# Tuning a minibinder against the DsbD N-terminal domain

The target was a thiol:disulfide interchange protein DsbD N-terminal domain-containing protein from an Alphaproteobacteria bacterium.

Target sequence: MRRMSRALCCIAALSAAGSWAAGAEPDRQNIIIDNVVVELSATPEGVTACVDAVHGTKLSGPYGVAITALSGPDAWQEKLPKTVAVEEDYFALPLRIELKRRAGATAGGRLQFEVGACQPEGMCVPVELAVDIATLAPTAKQVPCKG

Starting minibinder: MRLELIAEDPELGLRYYSAMREYIDPEGERKTAPLVAVRFLDGKRPFQIVFFGDRIVLFSKSGPETIPYPPLGPEADLEALLRAAREYARRLRR

All structures were modeled, and every verdict on binding is a prediction from those models, not a measurement.

## M20V, I24T and E65R

Binder I24 lay against target I33, L129 and A130, pairing backbones with E128 and A130; binder M20 and E65 had no lasting contacts. Predicted binding was weaker than for the starting design. T24 only grazed target R110 and A130, so losing the hydrophobic packing and strand pairing was the likely cost.

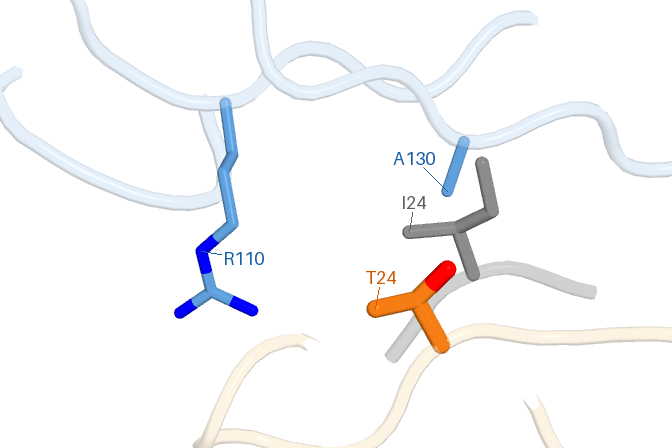
I24T near target R110 and A130, with the old binder laid onto the new pose (old side chain gray, new orange, target blue). Only one of the repeated predictions is pictured each time, with dashes for its possible hydrogen bonds; only those that persist from model to model count as bonds in the text.

## D25S, E27F and Q48K

Binder D25 and E27 brushed target R110, while Q48 packed against target M123 and hydrogen-bonded to the C124 backbone. The swaps were predicted to be damaging. K48 kept glutamine's contacts, but binder I24 lost some of its packing and pairing, suggesting that the neighboring swaps unsettled that strand.

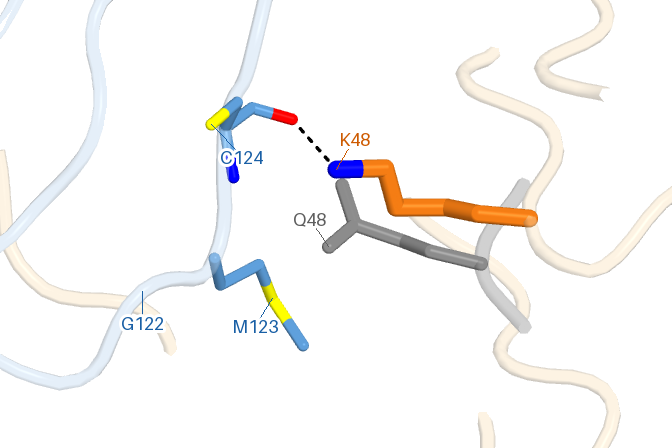
Q48K with target G122, M123 and C124.

## R21S, Y23N and F59H

Binder R21 formed a salt bridge with target E128, Y23 leaned on that same glutamate, and F59 covered target Y63 and C124. Predicted binding was far weaker, and no reliable complex emerged. Removing a charge pair and two aromatic contacts together probably took away too much.

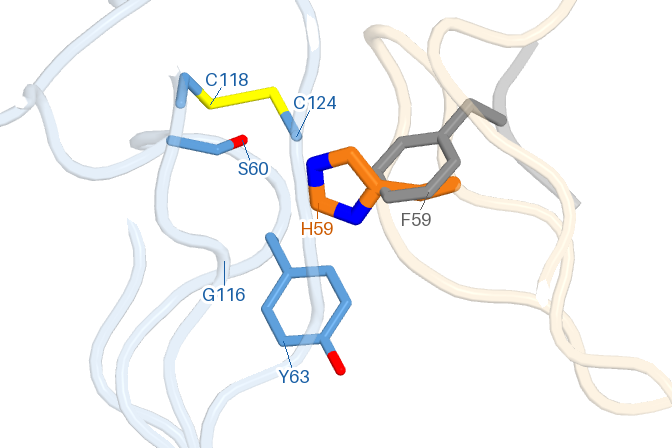
F59H with target S60, Y63, G116, C118 and C124.

## Y23D, I24L and R30Y

Binder Y23 and I24 lay along target E128 to A130, and R30 hydrogen-bonded to the target's I32 backbone. This variant was predicted to be severely damaging and had no trustworthy pose. Aspartate may have repelled target E128, and leucine may have suited the strand less than β-branched isoleucine.

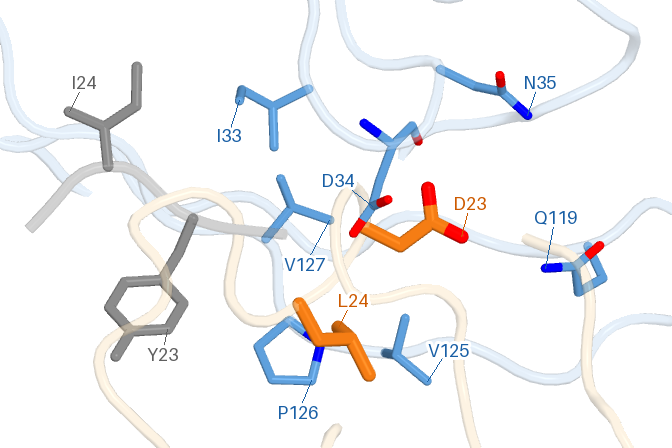
I24L and Y23D laid onto the earlier pose, near target I33, D34 and V125 to V127.

## E22I, R55H and F59A

Binder E22 touched target I33 and D34, R55 paired with target E128, and F59 rested on target Y63 and C124. Predicted binding fell sharply, leaving the pose uncertain. Histidine is short and mostly neutral and alanine has no ring, so both the salt bridge and the aromatic packing were plausibly lost.

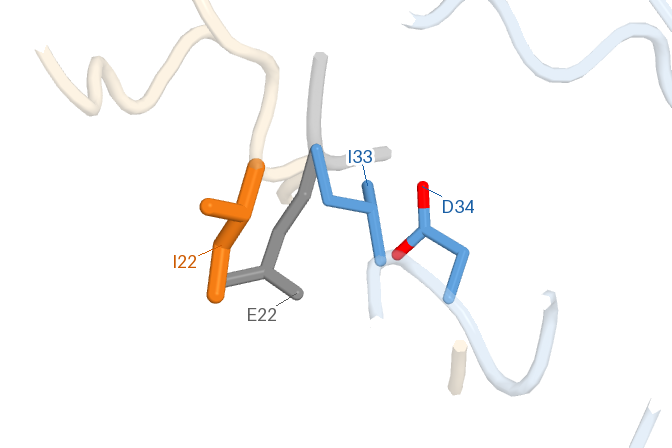
E22I with target I33 and D34.

## L3F, E22K and L58E

Binder L3 packed against target M123 and V125, E22 sat close to the like charge of target D34, and L58 made no lasting contact. Predicted binding was stronger, and this variant became the current lead. F3 offered a larger surface to the same hydrophobic pair, while K22 kept the backbone hydrogen bond and packed against target I33 and D34. Relieved repulsion and fuller packing could both have helped.

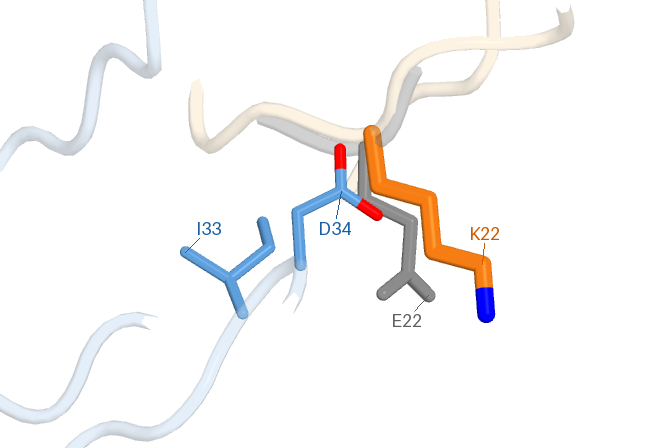
E22K with target I33 and D34.

## K22E and A37Y

Binder K22 lay on target I33 and D34, and A37 just reached target M123. Against the current lead, the pair was predicted to be damaging. E22 again put negative charge beside target D34, a plausible penalty. However, Y37 also settled onto target M123 while binder Q48 lost that packing, so charge may not have acted alone.

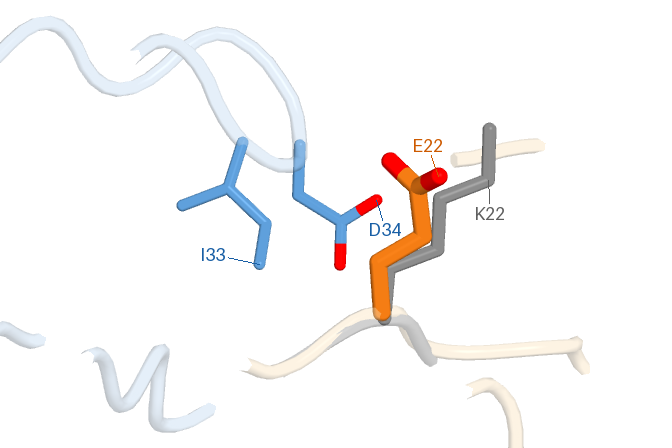
K22E with target I33 and D34.

## L35F, R55K and P64V

Binder L35 touched target V125, R55 bridged to target E128, and P64 met target P62 and Y63. Predicted binding was much weaker. All three replacements kept those partners, although binder I24 lost target I33 and binder V50 lost target V125. The contacts did not fully explain so large a drop.

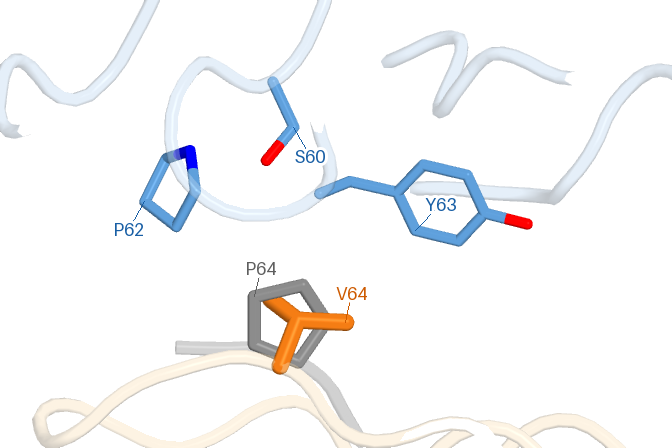
P64V with target S60, P62 and Y63.

## R39S and R55L

Binder R39 packed against target M123, and R55 supplied a salt bridge to target E128. These swaps were predicted to be highly damaging. Neither replacement held a target contact: serine was probably too short, and leucine could not pair with a carboxylate.

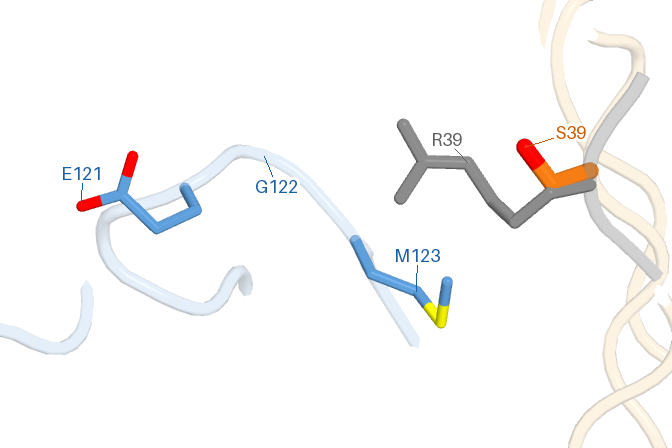
R39S with target E121, G122 and M123.

## F3A and Q48L

Binder F3 covered target M123 and V125, while Q48 touched target M123 and bonded to the C124 backbone. The result was far weaker predicted binding. A3 reached only M123, and L48, with no side-chain hydrogen-bonding group, disengaged. Both changes likely loosened the hold on this target strand.

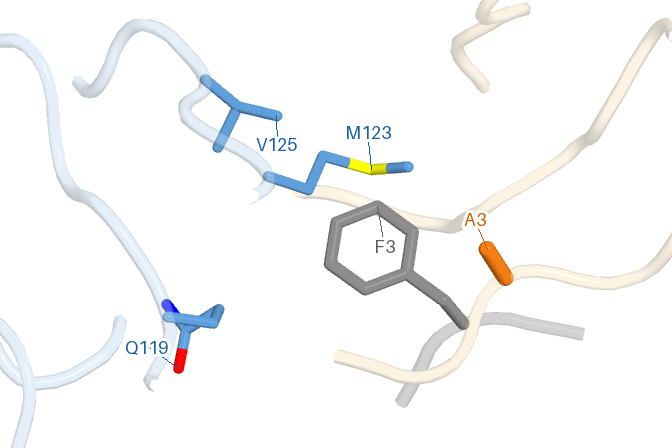
F3A with target Q119, M123 and V125.

## F3D, D25F and R55E

Binder F3 sat on target M123 and V125, D25 skimmed target A130, and R55 paired with target E128. The combination was predicted to be severely damaging, with no dependable pose. It probably placed one acid on a hydrophobic patch and another opposite a glutamate.

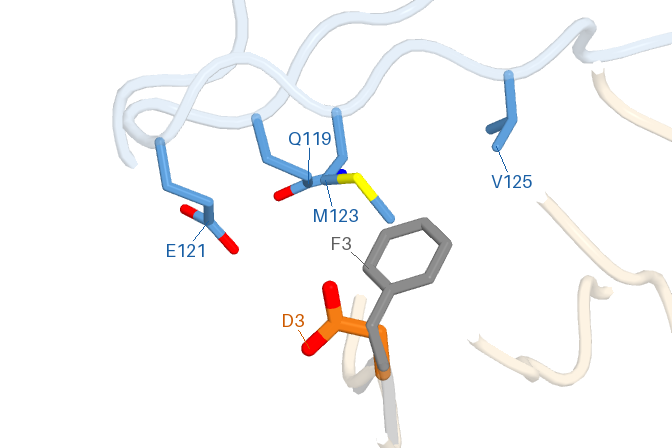
F3D laid onto the earlier pose, with target Q119, E121, M123 and V125.

## R30M and Q48E

In the current lead, binder R30 only grazed target I31 to I33, and Q48 engaged target M123 and the C124 backbone. Predicted binding dropped steeply. M30 packed on target I33 and E48 retained a backbone hydrogen bond, but binder K22 and Y23 lost their packing. Making the binder more negative near an acidic surface may have mattered, though the contacts left the cause unclear.

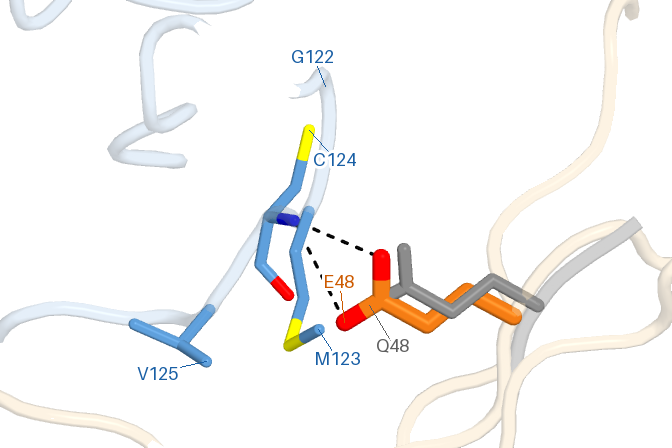
Q48E with target G122 to V125.

## L41V, F52I and R86L

Binder F52 rested on target P126; L41 and the helix residue R86 had no lasting target contacts. The set was predicted to be advantageous and became the current lead. I52 made only light contact, but binder R21 gained a hydrogen bond to the target's P126 backbone, Q48 gained packing on target C124, and F59 reached target V125. The smaller side chain may have let its neighbors settle closer, though its effect was not isolated.

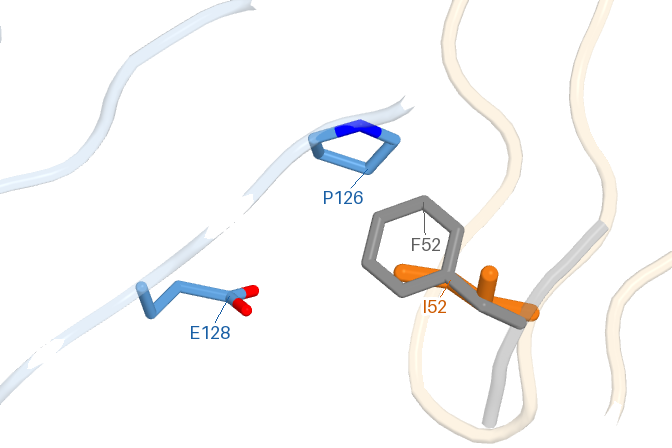
F52I with target P126 and E128.

## F3E, V50A and K61P

Binder F3 spanned target Q119, M123 and V125, V50 touched target P126, and K61 formed a salt bridge with target D89. Predicted binding was weaker. E3 retained only M123, A50 lost contact, and P61 merely brushed target P62. Thinner hydrophobic packing and the missing charge pair were both likely costs.

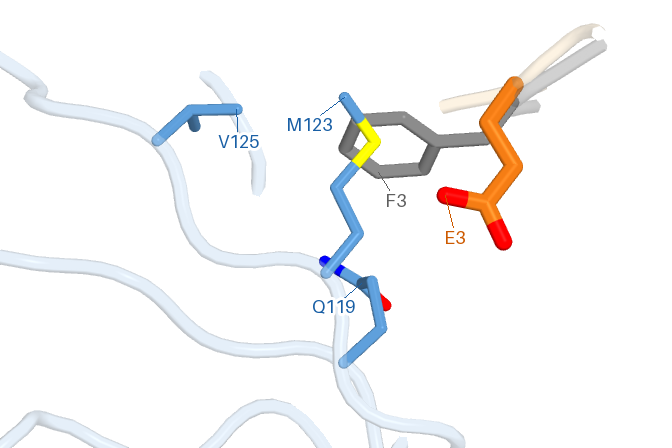
F3E with target Q119, M123 and V125.

## E65R and Y69L

Neither binder E65 nor Y69 touched the target consistently. Predicted binding was stronger, making this variant the current lead. The new residues also stayed clear, while binder I24 gained packing on target A130 and V57 lost target Y63. Any benefit was probably indirect, and E65R had also appeared in the weaker variant containing I24T.

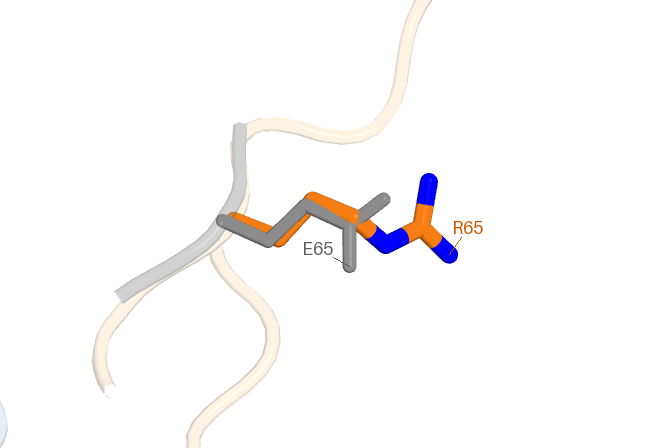
E65R, with no target residue close enough to draw.

## R21Y, Y23N and A37V

Binder R21 bonded to the target's P126 backbone and paired with target E128, Y23 packed on that glutamate, and A37 grazed target M123. The swaps were predicted to be damaging. N23 kept its contact and V37 packed on target M123, but Y21 made neither of arginine's polar interactions, the likeliest cause.

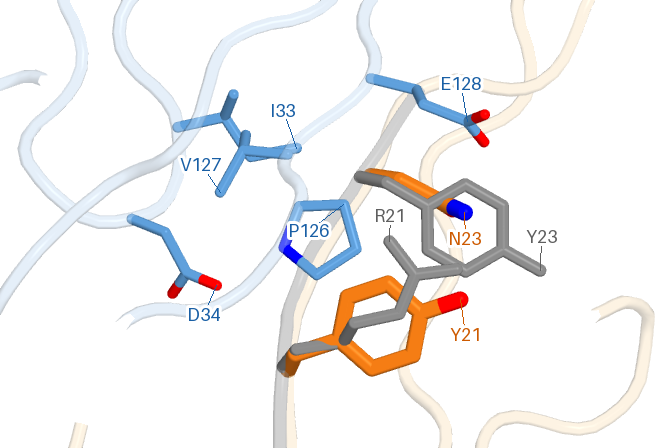
R21Y and Y23N with target I33, D34 and P126 to E128.

## V57T and K61I

Binder V57 packed against target P126, and K61 now only brushed target P62. Much weaker binding was predicted. T57 met target Y63 instead, I61 made only glancing contacts, and binder R21 and R30 lost their hydrogen bonds to the target backbone. A polar group near P126, or the missing positive charge, may have disturbed the fit.

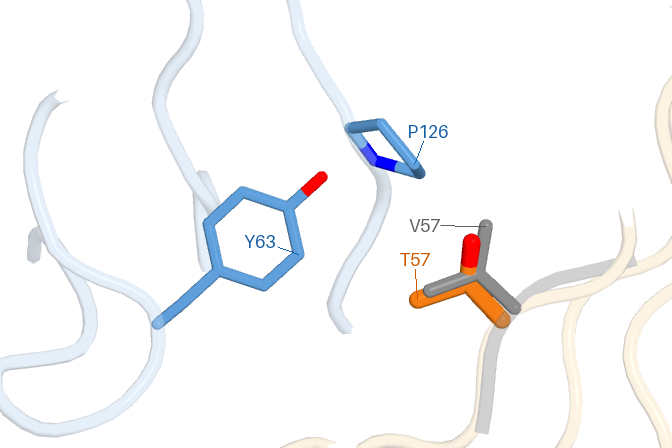
V57T with target Y63 and P126.

## R30K, L35R and K61E

Binder R30 engaged target I33 and the I32 backbone, L35 lay on target V125, and K61 skimmed target P62. This variant was predicted to be strongly damaging. The pose shifted, none of the replacements held a contact, and binder K22 let go of target D34. Arginine likely suited the hydrophobic V125 site poorly, though the other swaps could have contributed.

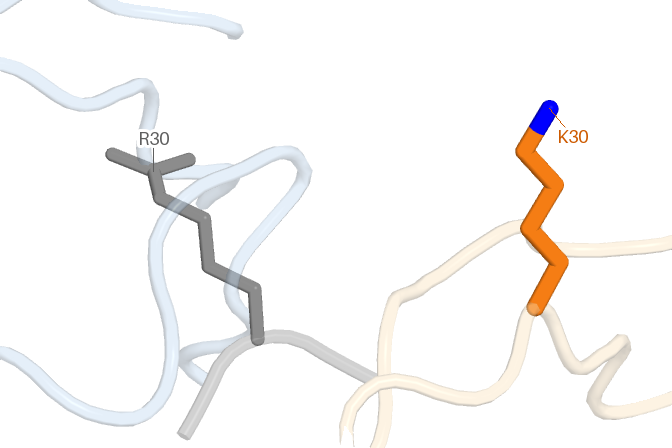
R30K with the old binder laid onto the new pose and no target residue close enough to draw.

## The best design

The E65R and Y69L variant was best overall, also carrying L3F, E22K, L58E, L41V, F52I and R86L. Its modeled interface was confident, and its predicted binding was far stronger than the start's.

Final sequence: MRFELIAEDPELGLRYYSAMRKYIDPEGERKTAPLVAVRFVDGKRPFQIVFIGDRIVEFSKSGPRTIPLPPLGPEADLEALLRAALEYARRLRR

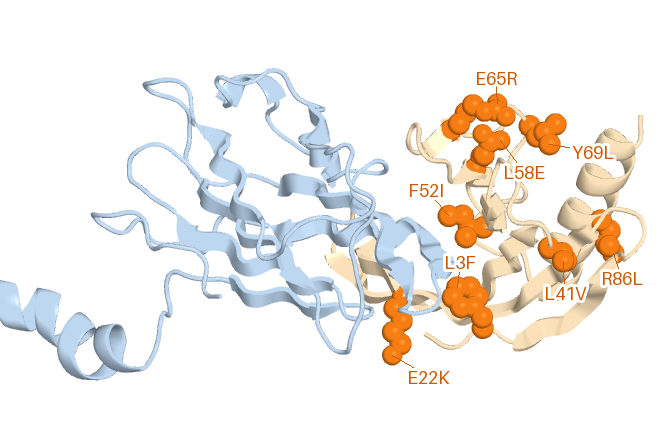
The final complex, with the target pale blue, the binder pale orange and side chains changed from the start as orange spheres.

## What this target wants

The predictions favored hydrophobic cover over target M123 to P126 and Y63, supplied by binder F3, L35, V50, V57 and F59. They also favored isoleucine at binder position 24, packing on target I33, L129 and A130 while its backbone paired with the target strand.

Around that core, the models preferred arginines at binder positions 21 and 55 facing target E128, and lysine over glutamate at 22 beside target D34. Binder Q48 and R30 supplied hydrogen bonds to the target backbone, while Y23 and R39 added packing.

Because swaps always came in groups, these preferences remain inferences. The predictions argued against acids near target D34 or E128, small or charged residues on the hydrophobic patch, and replacing binder Q48 or R55, even with similar side chains.